Single substitutions in a minibinder against a Pseudomonas DUF3077 protein

The starting design was an 85-residue minibinder that laid two helices against a largely helical face of a DUF3077 domain-containing protein from Pseudomonas. All structures and binding outcomes were computed rather than measured.

Target sequence: MKKIVPDPPRVLSYLTLSSDLSPEDASTEAEALMICLHQILDLYFDSSDQDKRQTLINTSLYLSQLLQPLTRHAAGAQP

Starting design: SLMRELLKALIAQIKQIITEMIEQGDPKLAKLLFLLIKILKIVLEAYKEVEKAEGEEEITEEAKETEEFIKEAEKKAEELEKKAQ

Computed backbone of the complex, before any changes:
Amino acid sequence: MKKIVPDPPRVLSYLTLSSDLSPEDASTEAEALMICLHQILDLYFDSSDQDKRQTLINTSLYLSQLLQPLTRHAAGAQP
Amino acid sequence: SLMRELLKALIAQIKQIITEMIEQGDPKLAKLLFLLIKILKIVLEAYKEVEKAEGEEEITEEAKETEEFIKEAEKKAEELEKKAQ
Repeated sequence: MKKIVPDPPRVLSYLTLSSDLSPEDASTEAEALMICLHQILDLYFDSSDQDKRQTLINTSLYLSQLLQPLTRHAAGAQP
Repeated sequence: SLMRELLKALIAQIKQIITEMIEQGDPKLAKLLFLLIKILKIVLEAYKEVEKAEGEEEITEEAKETEEFIKEAEKKAEELEKKAQ
């Protein structure tokens, strides 16, 4: 019997951007996401609760995975 | 610590995206590139704070490498911004 270790799920492996999304709209969404990340980091520095701080960085890491598809689309590097 | 590992991973992810944006070299994205570099600076501040809290007295190799990365990324972003004008 063989053990199969499943790969962890990746945001990019099950999400694709709409083919109708323009490069300009992708750029706007990337900027909005960067503003959200900045706000999350502001909350991190304002908090003294280590559990909340850890949650905020986990959230930032997850959301940052969305930046790469958006910046690629904004540059016109998507199919 | 878990926090240190998470911040390291976040730094690595942002550096990868910045590197790709610089390689693409699209002058229209210079503003986005500057915004992302600003985010990396803030994450680096958090990373340094955690290292100090864990007893590190000197700047670690990773923090130092990230500072140098930021300086080079800013130069490239400025070059890209000039092309957008």

The binder's first helix ran along the target from Q54 to R72, and its second covered the stretch from S27 to F45. Between them, binder loop residue L29 rested on target A74 and A75. The contacts were mostly nonpolar, with salt bridges from binder E20, K31 and E49 to target R72, E31 and R53, respectively. Each variant added one substitution to the best design so far.

The first variant, L29Y, replaced the loop leucine lying against target A74 and A75. Adding it was predicted to weaken binding. The variant could not be placed reliably on the target, so its contacts were unknown. A large ring with a polar hydroxyl may fit this alanine patch less well than leucine does.

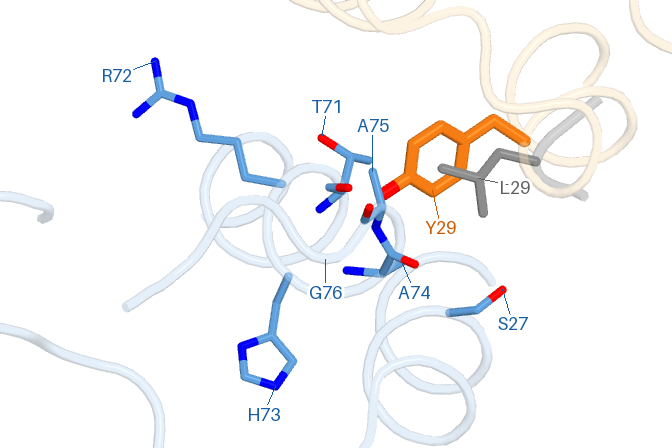
L29Y laid onto the earlier design's pose near target A74 and A75, with the old side chain gray, the new one orange and target residues blue. These views use one predicted model apiece and draw its polar contacts as dashes; the text counts only contacts that most of the models share.

L10F changed a first-helix leucine that touched target S60 and L61. Once it was made, the binder was predicted to grip more tightly. The phenylalanine kept those contacts and reached S64, probably filling space that leucine had left open. Binder Q13 also gained contact with target P9, while binder A9 lost target L61. L10F was carried forward.

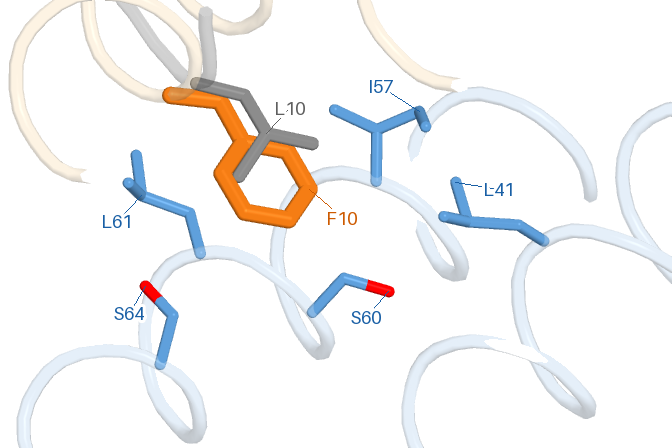
L10F beside target S60, L61 and S64.

M21Q replaced the first-helix methionine resting on target T71. With glutamine present, the modelled hold loosened. The T71 contact remained, and hydrogen bonds appeared from binder Q13 to target S64 and binder E49 to target Y44. However, binder M3 lost target Y44, and binder E20 no longer lay closely against target R72. A polar amide may cover the threonine methyl group less favorably than methionine.

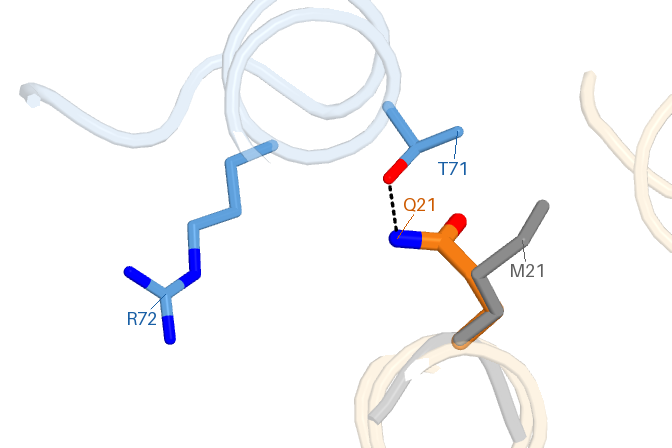
M21Q near target T71 and R72.

Q13D altered a first-helix glutamine in contact with target P9 and Q65. The binder was expected to bind less tightly with it, and no dependable arrangement of the complex emerged. Aspartate is shorter and charged, so it may have lost reach while being costlier to shield from water.

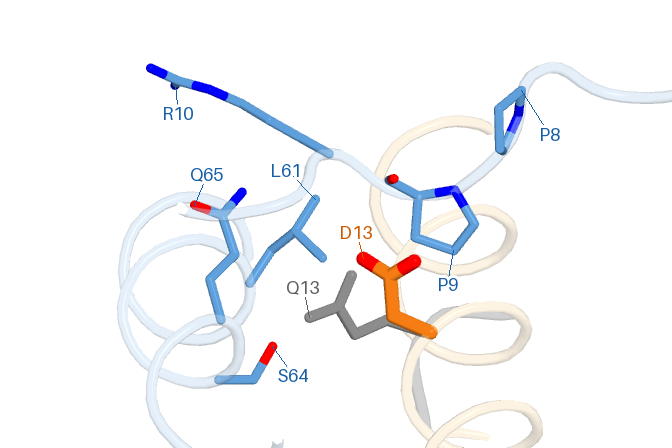
Q13D laid onto the earlier design's pose near target P9, L61, S64 and Q65.

L32M changed a second-helix leucine nestled among target S27, A30, E31 and M34. The computed hold loosened. Methionine retained only S27, and the close contacts of binder Q13 with target P9 and binder E20 with target R72 also disappeared. Leucine's compact, branched shape apparently filled the site better than a flexible, unbranched chain.

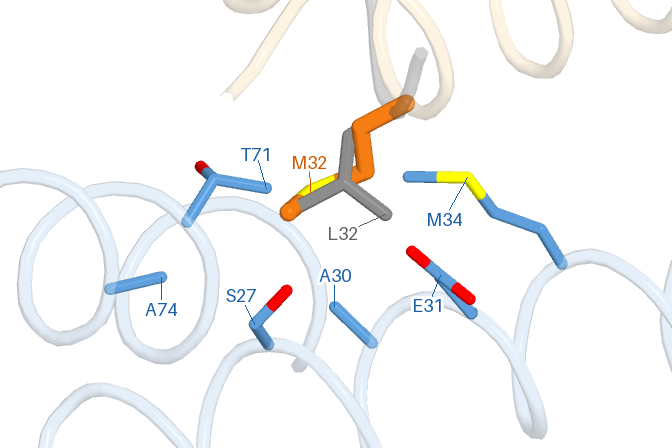
L32M among target S27, A30, E31 and M34.

M21L put leucine in place of the methionine on target T71. This was predicted to make binding weaker. Leucine only grazed T71, and although binder K31 drew against target E31, the same Q13 and E20 contacts were lost as with L32M. Together with M21Q, this suggested that the position needs both length and nonpolar character.

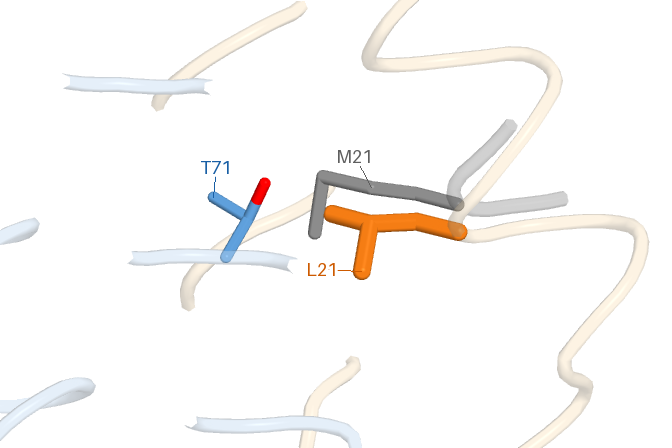
M21L next to target T71.

E20K reversed the charge of a first-helix glutamate that hydrogen-bonded to target Q68 and formed a salt bridge with R72. Once it was made, the predicted grip was looser, and the binder's placement was uncertain. Lysine could not preserve that salt bridge and would probably be repelled by the arginine.

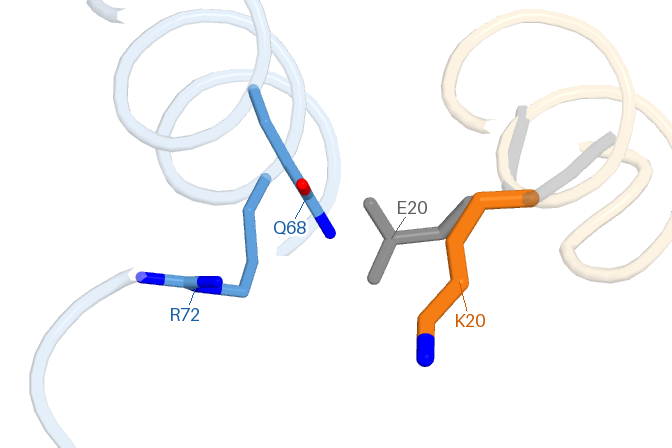
E20K near target Q68 and R72.

L36M replaced a second-helix leucine touching target M34. With methionine present, the modelled hold stayed about the same. The longer side chain kept M34 and reached target L67, while binder Q13 lost target P9. The site seemed to accept either nonpolar residue, and the substitution was not kept.

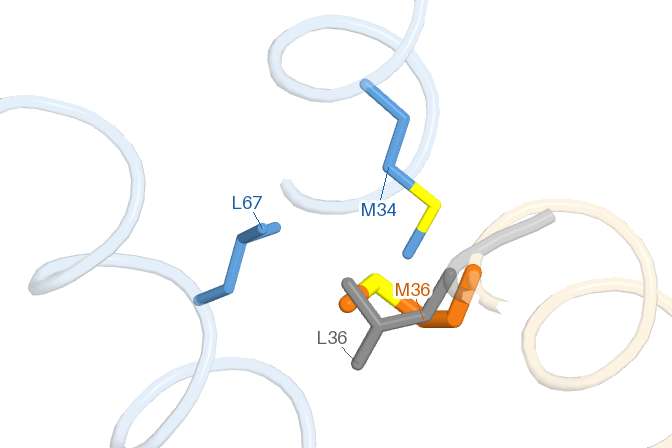
L36M beside target M34 and L67.

I17D changed the first-helix isoleucine lying against target L67 and Q68. The binder was expected to bind far less tightly with it, and the complex could not be modelled with confidence. The likely cost was removing a hydrophobic contact and burying a charge beside a leucine. Aspartate also tends to destabilize helices.

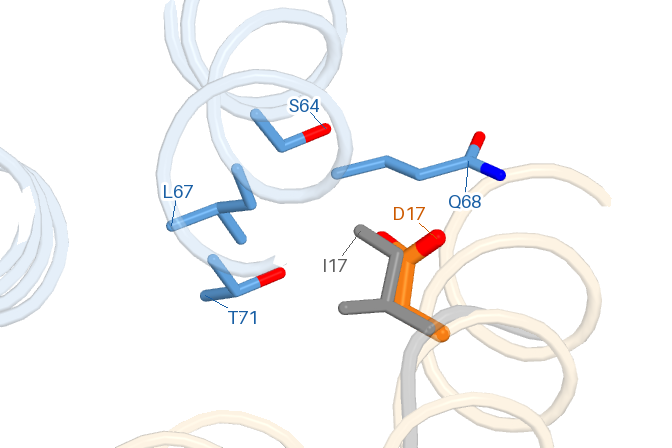
I17D near target S64, L67, Q68 and T71.

L32Q returned to the leucine surrounded by target S27, A30, E31 and M34. The computed hold loosened sharply, and no reliable binding geometry was found. Glutamine, like methionine, lacks leucine's branched hydrocarbon tip, and its polar amide probably added a further penalty in this enclosed site.

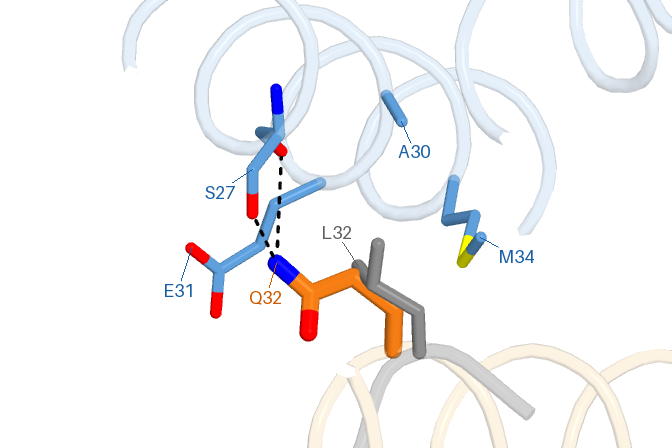
L32Q among target S27, A30, E31 and M34.

E49I replaced the second-helix glutamate paired with target R53. Adding it was predicted to make binding much weaker, and the binder's position was left in doubt. Isoleucine cannot form a salt bridge, so it probably left the arginine without a partner, a loss that nearby aromatic target residues Y44 and F45 did not seem to offset.

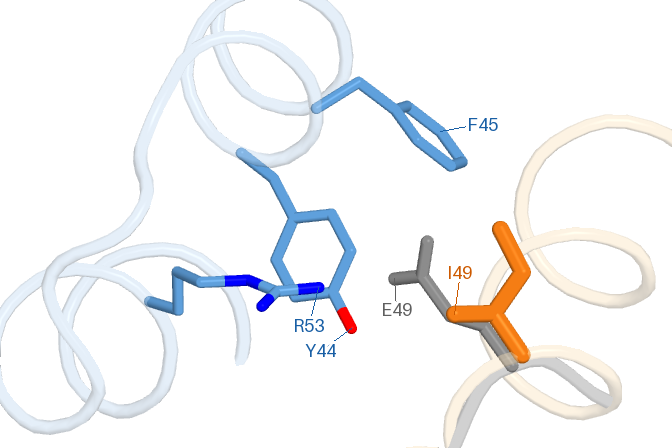
E49I near target Y44, F45 and R53.

L29A shortened the loop leucine covering target A74 and A75. Once it was made, the binder was predicted to grip far more loosely. No trustworthy contacts could be assigned, but a lone methyl group was probably too small to cover the target's equally small side chains.

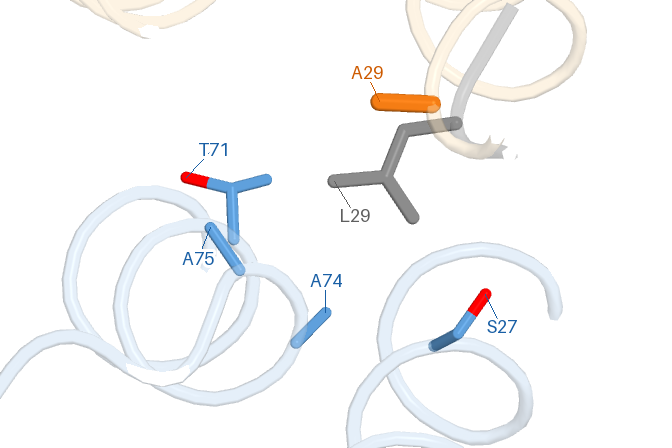
L29A near target T71, A74 and A75.

V43F enlarged a second-helix valine that touched target L41. With phenylalanine present, the modelled hold loosened. The ring kept L41 and reached target I57 and S60, so the extent of contact did not explain the result. Binder L7 and F10 already lay against those two residues, and another ring may have crowded them.

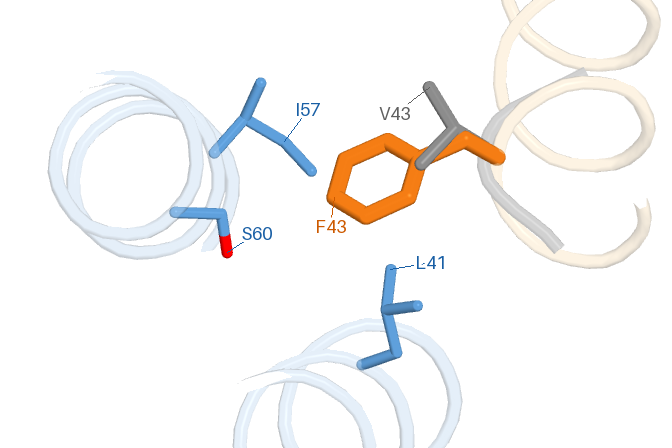
V43F beside target L41, I57 and S60.

L29Q made the loop position over target A74 and A75 polar. The binder was expected to bind much less tightly, and again it could not be positioned reliably. Alanine side chains offer an amide no hydrogen-bonding partner. Taken with the tyrosine and alanine variants, this pointed to a preference for a medium-sized nonpolar residue.

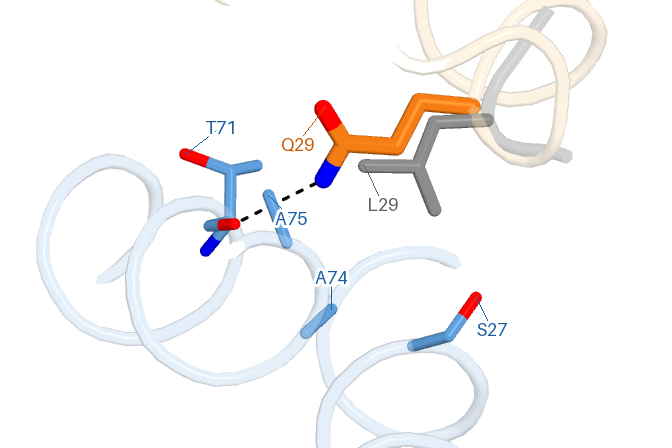
L29Q near target T71, A74 and A75.

Q16E changed a first-helix glutamine that only brushed target P9 and Q68. The computed hold tightened greatly. The glutamate made only slight contact with Q68, and binder Q13 lost target P9, so the contacts did not account for the gain. A longer-range effect of the added negative charge was possible but unproven. Q16E was carried forward alongside L10F.

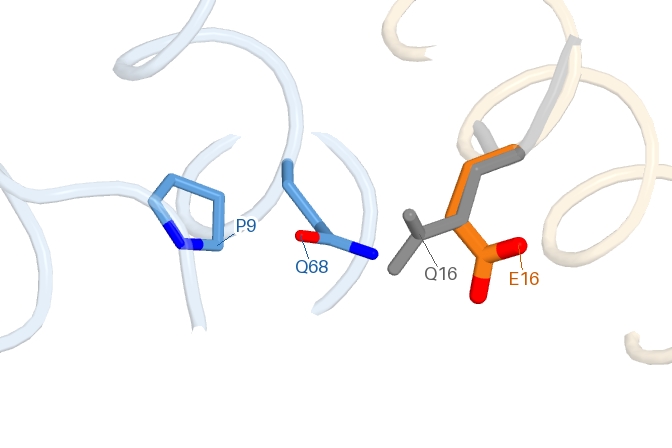
Q16E near target P9 and Q68.

F10L restored leucine in place of the phenylalanine touching target S60, L61 and S64. The reversal was predicted to make binding far weaker. Leucine lost S64, and the return of binder A9 to target L61 did not compensate. The ring's extra reach thus appeared to matter with E16 present as well, and F10 was retained.

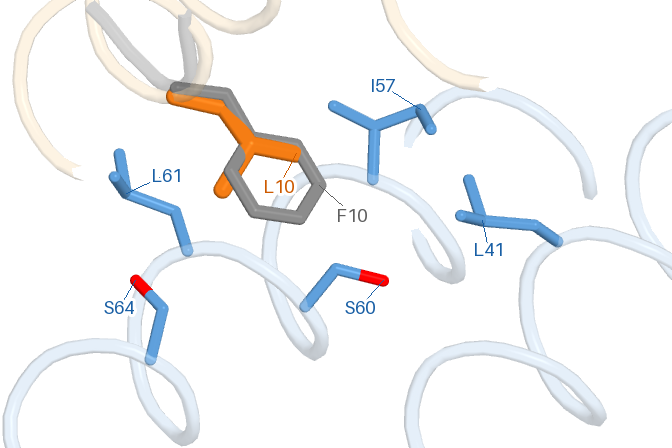
F10L beside target S60, L61 and S64.

D26N neutralized a loop aspartate that lightly touched target A74 and A75. Once it was made, the binder was predicted to grip more tightly. Asparagine made the same faint contacts, while binder L6, far from the loop, gained target N58. These changes gave no clear explanation, though a neutral residue may sit more easily beside the alanine patch. D26N was kept.

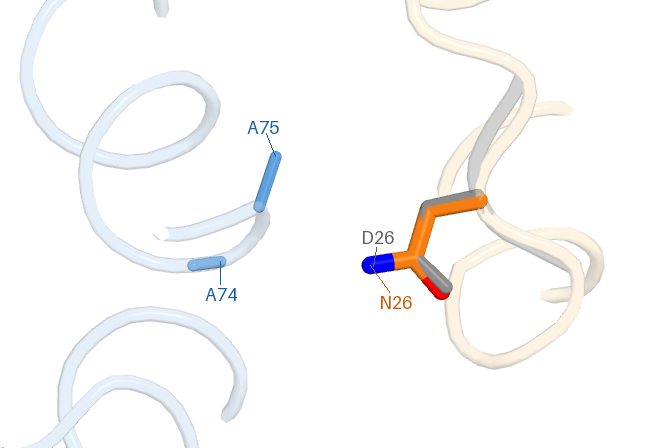
D26N near target A74 and A75.

The best design overall was L10F+Q16E+D26N. Its interface was modelled with confidence, and it was predicted to bind far more tightly than the starting design.

Final design: SLMRELLKAFIAQIKEIITEMIEQGNPKLAKLLFLLIKILKIVLEAYKEVEKAEGEEEITEEAKETEEFIKEAEKKAEELEKKAQ

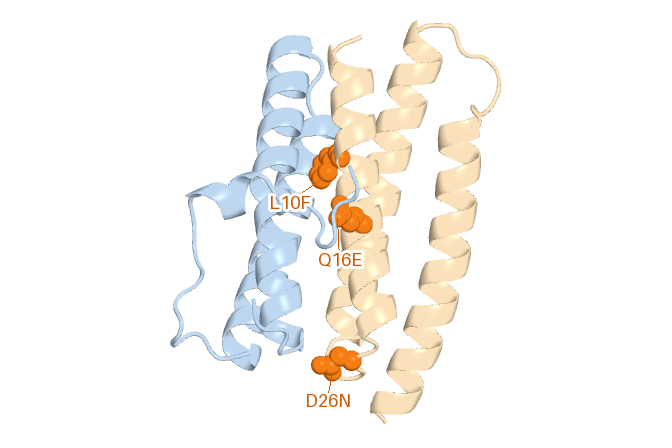
The final complex, with the target pale blue, the binder pale orange and the side chains of L10F+Q16E+D26N as orange spheres.

Against this target, the predictions favored a hydrophobic core with side chains matched to each site. On the binder, that meant phenylalanine at 10 against target S60, L61 and S64, isoleucine at 17 against L67 and Q68, and methionine's nonpolar reach at 21 to T71. Leucine was preferred at 29 over target A74 and A75, and at 32 beside A30 and M34. Binder position 36 accepted leucine or methionine, while 43 favored valine over a ring. Binder M3, L7, L35, I39, I42 and A46 also lined the interface but were not varied.

Around this core, the predictions favored glutamates at binder positions 20 and 49, paired with target R72 and R53, and glutamine over aspartate at 13. Glutamate at 16 and asparagine at 26 helped despite little direct contact. The predictions weighed against polar or charged residues at the tested hydrophobic positions, removal of either arginine's acidic partner, and added bulk where the interface already appeared full.